Fitting a nanobody to a charged helical face of NrdI

The site on NrdI, the class Ib ribonucleoside-diphosphate reductase assembly flavoprotein, posed a problem of mixed chemistry. One helix displayed an exposed leucine beside a pair of arginines, with a lysine on a nearby strand and a patch of proline and isoleucine to one side. A binder had to cover the nonpolar surface while accommodating positive charges that are costly to take out of water.

The target sequence: MLIVYASRTGNVGLFARRLPYPTLKLTTELRVDEPYILVTYTDKIGEVPAKTRAFLTHNNEYLRGVAASGNRNFGPAYALAADQISNQYGVPIVCKFELAGTPTDIQKFTEGVSALVTNV

The starting nanobody: EVQLQASGGGLVQPGGSLRLSCAASGITSSLYTMAWYRQAPGKQREVVASQGRRGDADYQDSVEGRFTISRDMAKNTVYLQMNSLKPEDTAVYFCNAFSFSDGIREYWGQGTQVTVSS

Modelled complex:
């Protein structure tokens, strides 16, 4: 399973590098023609980052799931970028995490990906 | 036993450079995802740079273009080259190692102080 990630503070980039999957850093020019999981940060209070939104406009066909980083201090807006993408494109939320994630978050993510692959 | 020893910190003027080293023992760092974190007084610890097992790197936006993570496989050592240093780079810097295949484990080193001041 391919991982495509967006990172600003280095947190999502580190999370992605800890995963046992091939990874690509998101650009607005990137085009993906194989199944992938998106990992993004949440911008401001609960927003999908502009570059992530632009990428998905052209790359939603192969999107199979989403994960997002967030800040639990935002309560209901915690990692809300994942919810917005999940609702818009009809894909499951694989994981929500804070900062670069914990070892437990990495484990939950890989279990979530295994569940998606099993449904093939 | 796994040990990560960070060194190379010090006092430097704005615009200066430092190279931090993280000497690893008890692991082969080329088999791990390596990262540098920093923590300024009164602030949360934050990721600065990371490098995967294939040598791919990622940086926080505020240091990209100024900092470079690298490793020397023969010395089992990870580096952070810091150029164009600014007062806001003042922090204790820590190295970190992670392996998915080694039981999903994370290791932390002792920190090294970097102070950027005139």
């Amino acid at each position: 399973m391919l991982i495509v990630y967006a990172s600003r503070t280095g947190n999502v980039g580190l999370f992605a590098r800890r995963l046992p999957y091939p990874t690509l850093k998101l650009t607005t020019e990137l085009r993906v023609d194989e199944p992938y999981i998106l990992v993004t940060y949440t911008d401001k209070i609960g927003e999908v980052p502009a570059k992530t939104r632009a990428f998905l406009t052209h790359n939603n066909e192969y999107l199979r799931g989403v994960a997002a980083s967030g800040n639990r201090n935002f309560g209901p807006a915690y990692a809300l970028a994942a919810d917005q993408i999940s609702n818009q494109y009809g894909v499951p939320i694989v994981c929500k995490f804070e900062l670069a994630g914990t070892p437990t978050d990495i484990q939950k993510f890989t279990e979530g990906v295994s569940a998606l692959v099993t449904n093939v | 036993e796994v040990q990560l020893q960070a060194s190379g910190g010090g006092l430097v003027q704005p615009g200066g450079s430092l190279r931090l080293s993280c000497a690893a023992s008890g692991i082969t760092s080329s088999l791990y995802t390596m990262a540098w974190y920093r923590q300024a007084p009164g602030k949360q610890r934050e990721v600065v740079a990371s490098q995967g097992r294939r040598g791919d790197a990622d940086y926080q936006d505020s240091v990209e273009g100024r900092f470079t993570i690298s490793r020397d496989m023969a010395k089992n050592t990870v580096y952070l080259q810091m150029n164009s240093l600014k007062p806001e780079d003042t922090a204790v810097y820590f190295c970190n190692a992670f392996s998915f295949s080694d039981g999903i484990r994370e290791y932390w080193g002792q920190g090294t102080q970097v102070t950027v001041s005139s």

Residues are numbered sequentially along each chain, without an antibody numbering scheme. Every structure and outcome here came from computation, and none was measured in an assay.

In the starting model, the binder's Ala35, Tyr37, Val47 and Ser50 surrounded target Leu14. Its CDR2 loop faced target Arg17 and Lys25, while CDR3 met target Arg18 and the nonpolar patch. Each design was made from, and compared with, the best one so far, called the parent.

Under Ala35Ser/Ser50Met/Asp56Glu, the predicted interface became far weaker. In the parent, binder Ala35 in CDR1 and Ser50 in CDR2 had rested against target Leu14, and Asp56 had formed a salt bridge with target Arg17. The variant could not be placed reliably on the target. Added polarity or bulk beside the leucine, or the longer acid, may have been responsible.

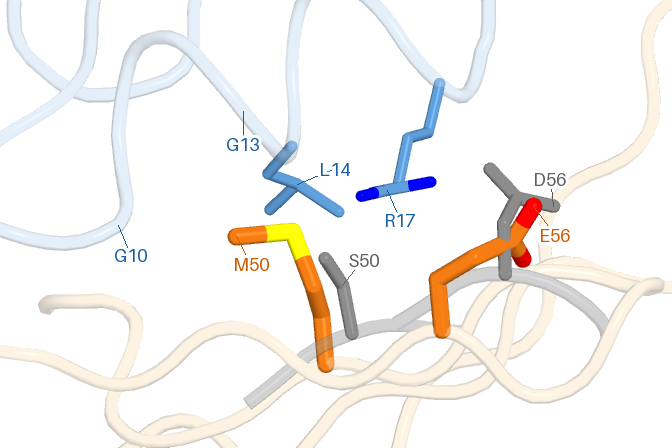
Ser50Met and Asp56Glu near target Leu14 and Arg17, with old side chains in gray, new ones in orange and target residues in blue. The close-ups each come from a single predicted structure, whose polar contacts are dashed; a bond that most other predictions lack is treated as absent in the text.

Asp58Tyr on the binder sent predicted binding far below the parent's. This CDR2 aspartate had hydrogen-bonded to target Tyr5, lain against Gly13 and paired with Lys25. No trustworthy complex emerged with tyrosine, perhaps because a large neutral ring could not stand in for a compact, charged carboxylate.

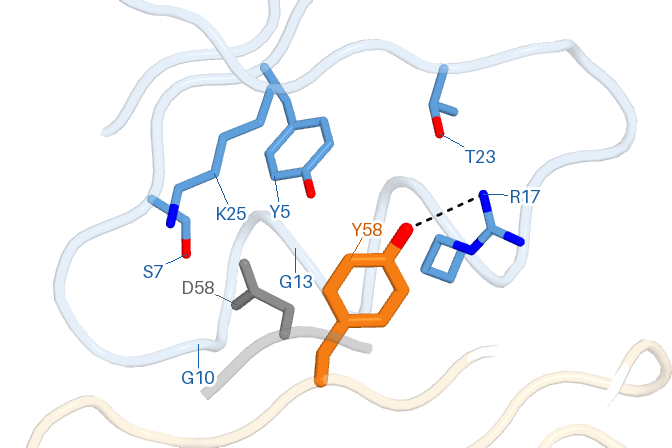
Asp58Tyr with target Tyr5, Gly13 and Lys25.

Carrying Asp58Asn/Phe98Leu/Ile104Gly, the binder was expected to bind far worse than the parent. The replacements removed the charge facing target Lys25 and shrank two CDR3 side chains that had covered target Pro103 and Ile106. The variant's position was uncertain, and the loss could not be divided among the three.

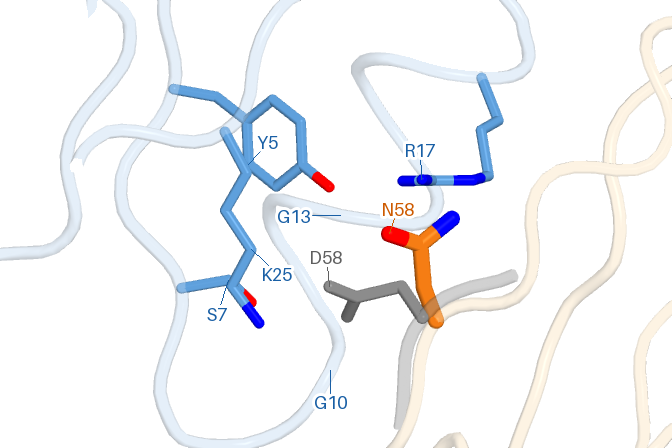
Asp58Asn near target Tyr5 and Lys25, with the variant laid onto the parent's pose.

Computed binding strength for the Ser50Tyr variant was far lower than for the parent. Where serine had touched only target Leu14, tyrosine also reached Gly10, Gly13 and Arg17. However, binder Thr33 lost its hydrogen bond to the Arg17 backbone and its packing against the arginine pair. The ring seems to have won its contacts by disturbing the surrounding fit, so a side chain that touches more is not necessarily an improvement.

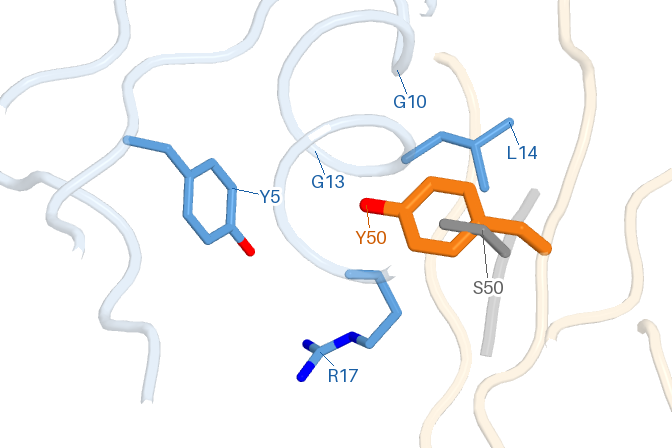
Ser50Tyr with target Gly10, Gly13, Leu14 and Arg17.

The verdict on Asn96Asp was essentially unchanged predicted binding. At the base of CDR3, the binder's hydrogen bond to target Arg18 became a salt bridge. A carboxylate is harder to strip of water than an amide, which may have offset the added attraction. The starting design remained the parent.

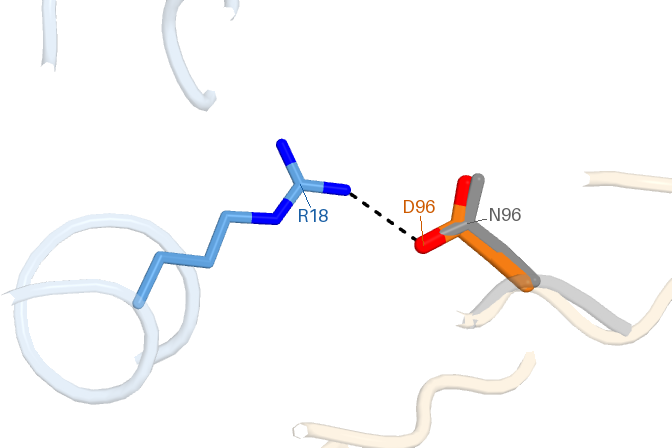
Asn96Asp with target Arg18.

With Asp58Thr, the modelled interface was far weaker, and no dependable arrangement of the two proteins was found. Threonine is small and can hydrogen-bond, but it has no charge to offer target Lys25. Its failure suggested that bulk alone had not been the trouble with tyrosine at this position.

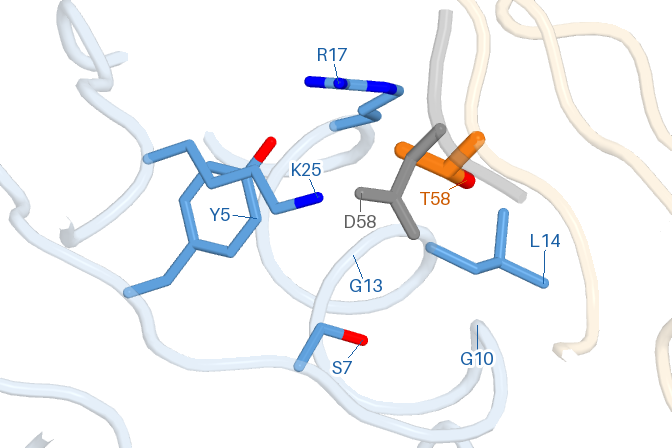
Asp58Thr with target Tyr5, Gly13 and Lys25.

Phe98Tyr raised predicted binding above the parent's. The CDR3 ring stayed against target Arg18 and Pro103 but left Ile106. Binder Phe100 exchanged target Pro20 for Arg18, and binder Asp56 packed against Arg17, although the backbones of Asp56 and Ala57 lost their hydrogen bonds to that arginine. A more polar side chain may have suited the surroundings of Arg18, but no new hydroxyl bond explained the gain. This design became the parent.

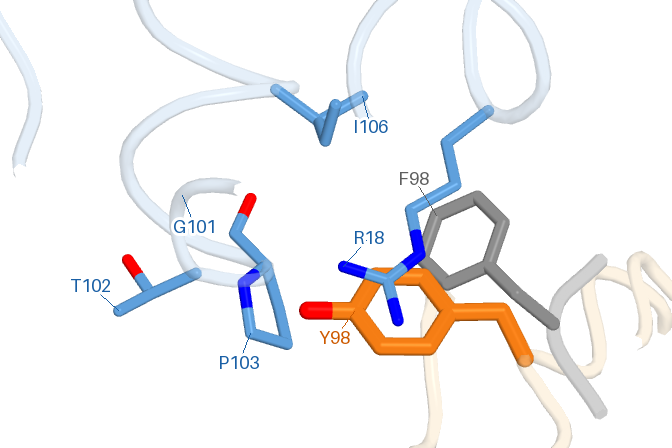
Phe98Tyr with target Arg18, Pro103 and Ile106.

Bearing Thr33Asn/Tyr59Arg/Tyr98Val, the nanobody was predicted to bind worse than its new parent. In CDR1, Asn33 kept contact with target Arg18 but lost threonine's packing on Arg17 and the hydrogen bond to its backbone. Val98 also touched Arg18 but no longer reached Pro103. Position 59 in CDR2 only grazed the target with either side chain. The losses at 33 and 98 were plausible causes, though neither was tested alone.

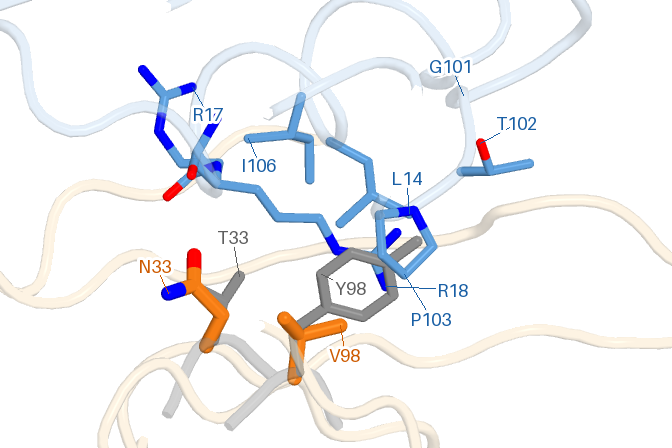
Thr33Asn and Tyr98Val with target Arg17, Arg18 and Pro103.

Expected binding strength for Asp58Asn by itself was far lower than for the parent. Asparagine nearly matches aspartate in shape but is neutral. It lost the contacts with target Tyr5, Gly13 and Lys25 and, in an altered pose, hydrogen-bonded to the backbone of target Thr23. So conservative a replacement gave the clearest hint that the charge itself mattered.

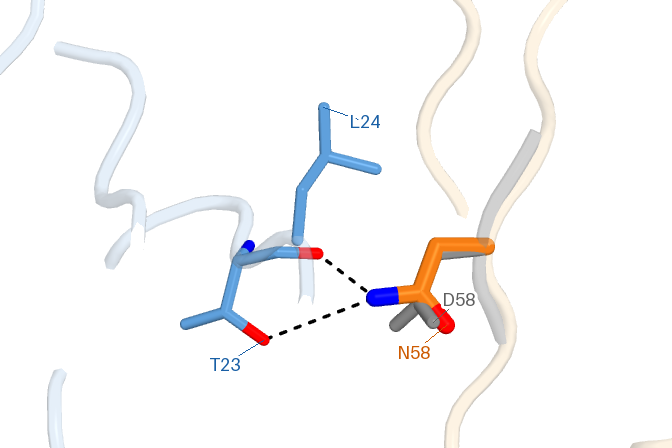
Asp58Asn near target Thr23 and Leu24, with the parent binder laid onto the new pose.

The computed verdict on Glu106Ala was reduced binding. This CDR3 glutamate had formed a salt bridge with target Arg18 in the starting model but only brushed it in the parent, and alanine made no lasting contact. Binder Phe100 shifted from target Arg18 toward Pro20 and Ile106, while binder Val47 and Ile104 lost some packing. The acid may have helped through longer-range attraction or by steadying the loop.

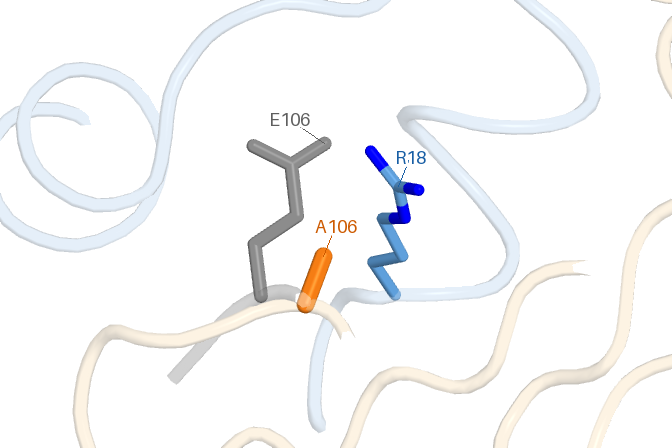
Glu106Ala with target Arg18.

Under Thr33Tyr/Asp56Gly/Asn96Gly, the interface was predicted to be far weaker, with no reliable pose. The binder gave up the Asp56 salt bridge to target Arg17 and the Asn96 hydrogen bond to Arg18, while a large ring replaced the threonine lying against both. Any of these could have upset the fit around the arginines.

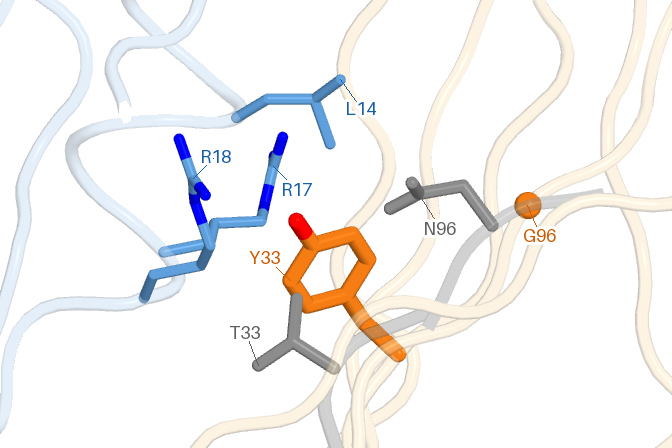
Thr33Tyr and Asn96Gly with target Leu14, Arg17 and Arg18.

Thr33Tyr/Ala35Lys/Ser50Met brought predicted binding far down from the parent's. Three small binder residues that had sat against target Leu14, Arg17 and Arg18 all grew, and one brought a positive charge toward an already basic helix. Crowding and repulsion were both plausible, but the model was too uncertain to show either.

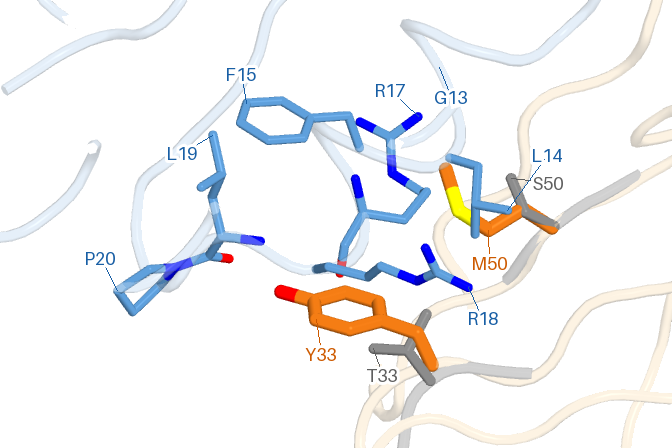
Thr33Tyr and Ser50Met near target Leu14, Arg17 and Arg18, with the variant laid onto the parent's pose.

Carrying Tyr59Trp, the binder was expected to bind much like the parent. Tyrosine had made only glancing contact with target Lys25, and tryptophan did little more with Lys25 and Gly10. Although next in sequence to Asp58, this binder position apparently lay too far toward the rim for a larger ring to help. The replacement was not kept.

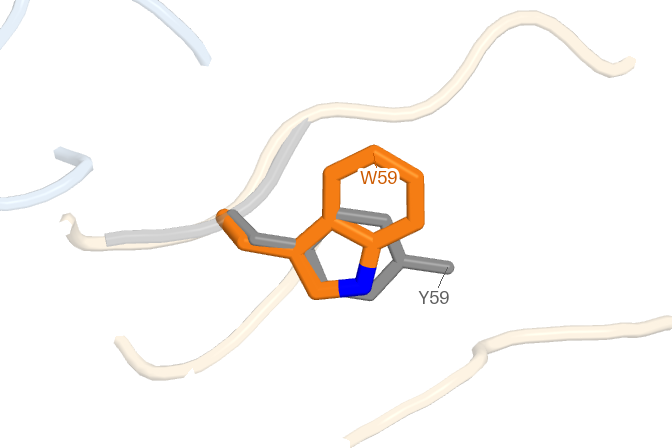
Tyr59Trp, with no target residue close enough to be drawn.

Binding of the Arg53Gly/Asp56Leu/Asp58Gly variant was computed to be far weaker than the parent's. Binder Arg53 had only skimmed target Arg18, Leu19 and Pro20, but the two aspartates had supplied CDR2's salt bridges to Arg17 and Lys25. No convincing complex was obtained. Losing Asp58 might have been enough, so this design said little about the other positions.

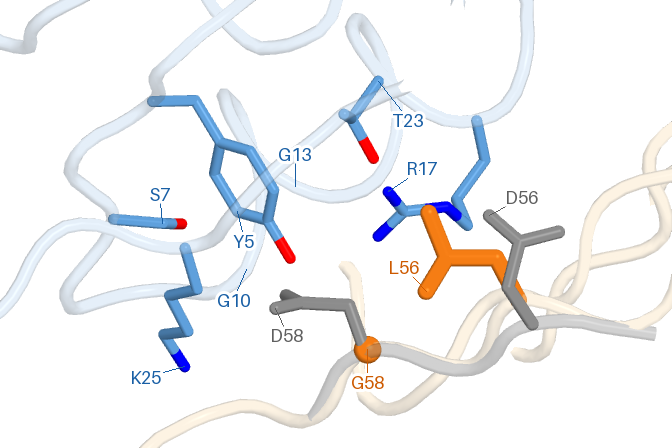
Asp58Gly and Asp56Leu near target Tyr5, Arg17 and Lys25, with the variant laid onto the parent's pose.

For Thr33Phe/Asp56Ala/Asp58Gln, the prediction was greatly reduced binding, again without a settled pose. The binder's acids facing target Arg17 and Lys25 were both neutralized, and a ring replaced the threonine that had bonded to the Arg17 backbone. Glutamine can hydrogen-bond but cannot form a salt bridge, so the result agreed with the other replacements at 58 without isolating a cause.

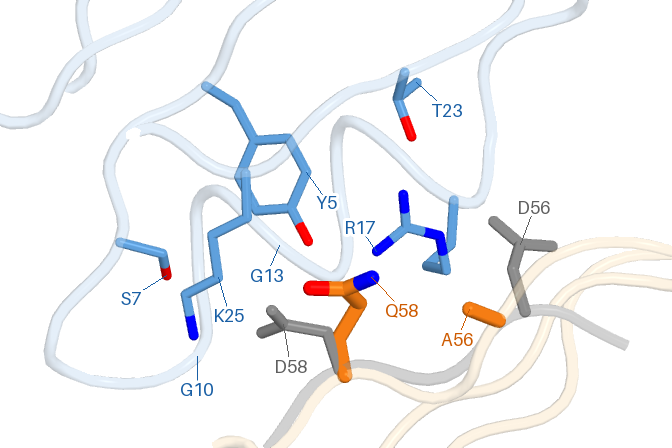
Asp58Gln and Asp56Ala near target Tyr5, Arg17 and Lys25, with the variant laid onto the parent's pose.

Under Gln51Tyr/Tyr98Asp/Ser101Ile, the predicted interface became stronger. Binder Asp98 gave up the ring's contact with target Pro103 but stayed against Arg18 and formed a salt bridge with it. In the same loop, Ile101 packed against target Pro20, where serine had made no steady contact. Position 51 in CDR2 remained marginal beside target Arg17.

Elsewhere, binder Phe100 gained target Thr102 and Pro103, and framework Glu64 paired with target Lys25. Binder Asn96 lost its hydrogen bond to Arg18, and Ile104 left target Pro103 and Ile106. CDR3 seemed to have redistributed its work, with an acid meeting the arginine and hydrophobic residues covering the prolines, but no single replacement could be credited. All three were kept.

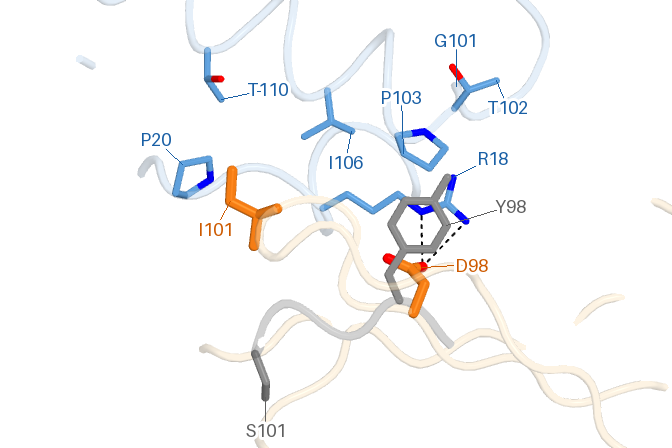
Tyr98Asp and Ser101Ile with target Arg18, Pro20 and Pro103.

That design was the best overall. It differed from the start by Gln51Tyr/Phe98Asp/Ser101Ile, had a confidently modelled interface and was predicted to bind far better than the starting nanobody.

Its sequence: EVQLQASGGGLVQPGGSLRLSCAASGITSSLYTMAWYRQAPGKQREVVASYGRRGDADYQDSVEGRFTISRDMAKNTVYLQMNSLKPEDTAVYFCNADSFIDGIREYWGQGTQVTVSS

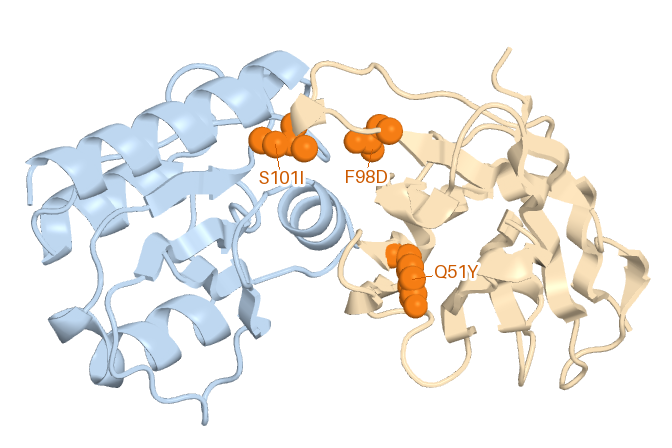
The whole final complex, with the target in pale blue, the binder in pale orange and side chains that differ from the start as orange spheres.

Taken together, the predictions favored well-placed acids against the target's basic residues. The firmest case was binder Asp58, between target Tyr5 and Lys25, where every neutral substitute came with a large predicted loss. Glu106 near target Arg18 was also worth keeping. Asp56 paired with target Arg17, though it was never changed alone. Extra charge was not automatically rewarded: aspartate at 96 made little difference, whereas aspartate at 98 belonged to the best design. At 98, tyrosine had also outperformed phenylalanine.

Against the helix, the predictions favored compact side chains at binder positions 33, 35 and 50, with the direct evidence coming from position 50. Framework Tyr37 and Val47 completed the cover over target Leu14, and Gln60 and Asp61 met target Thr9 and Arg8, all untested. Larger hydrophobic groups found room in CDR3, with Phe100 on target Pro103 and Ile106 and Ile101 on Pro20, while a larger ring at 59 added nothing. The changes to avoid, by these predictions, were neutralizing Asp58, removing Glu106 and forcing bulk in beside target Leu14 and Arg17.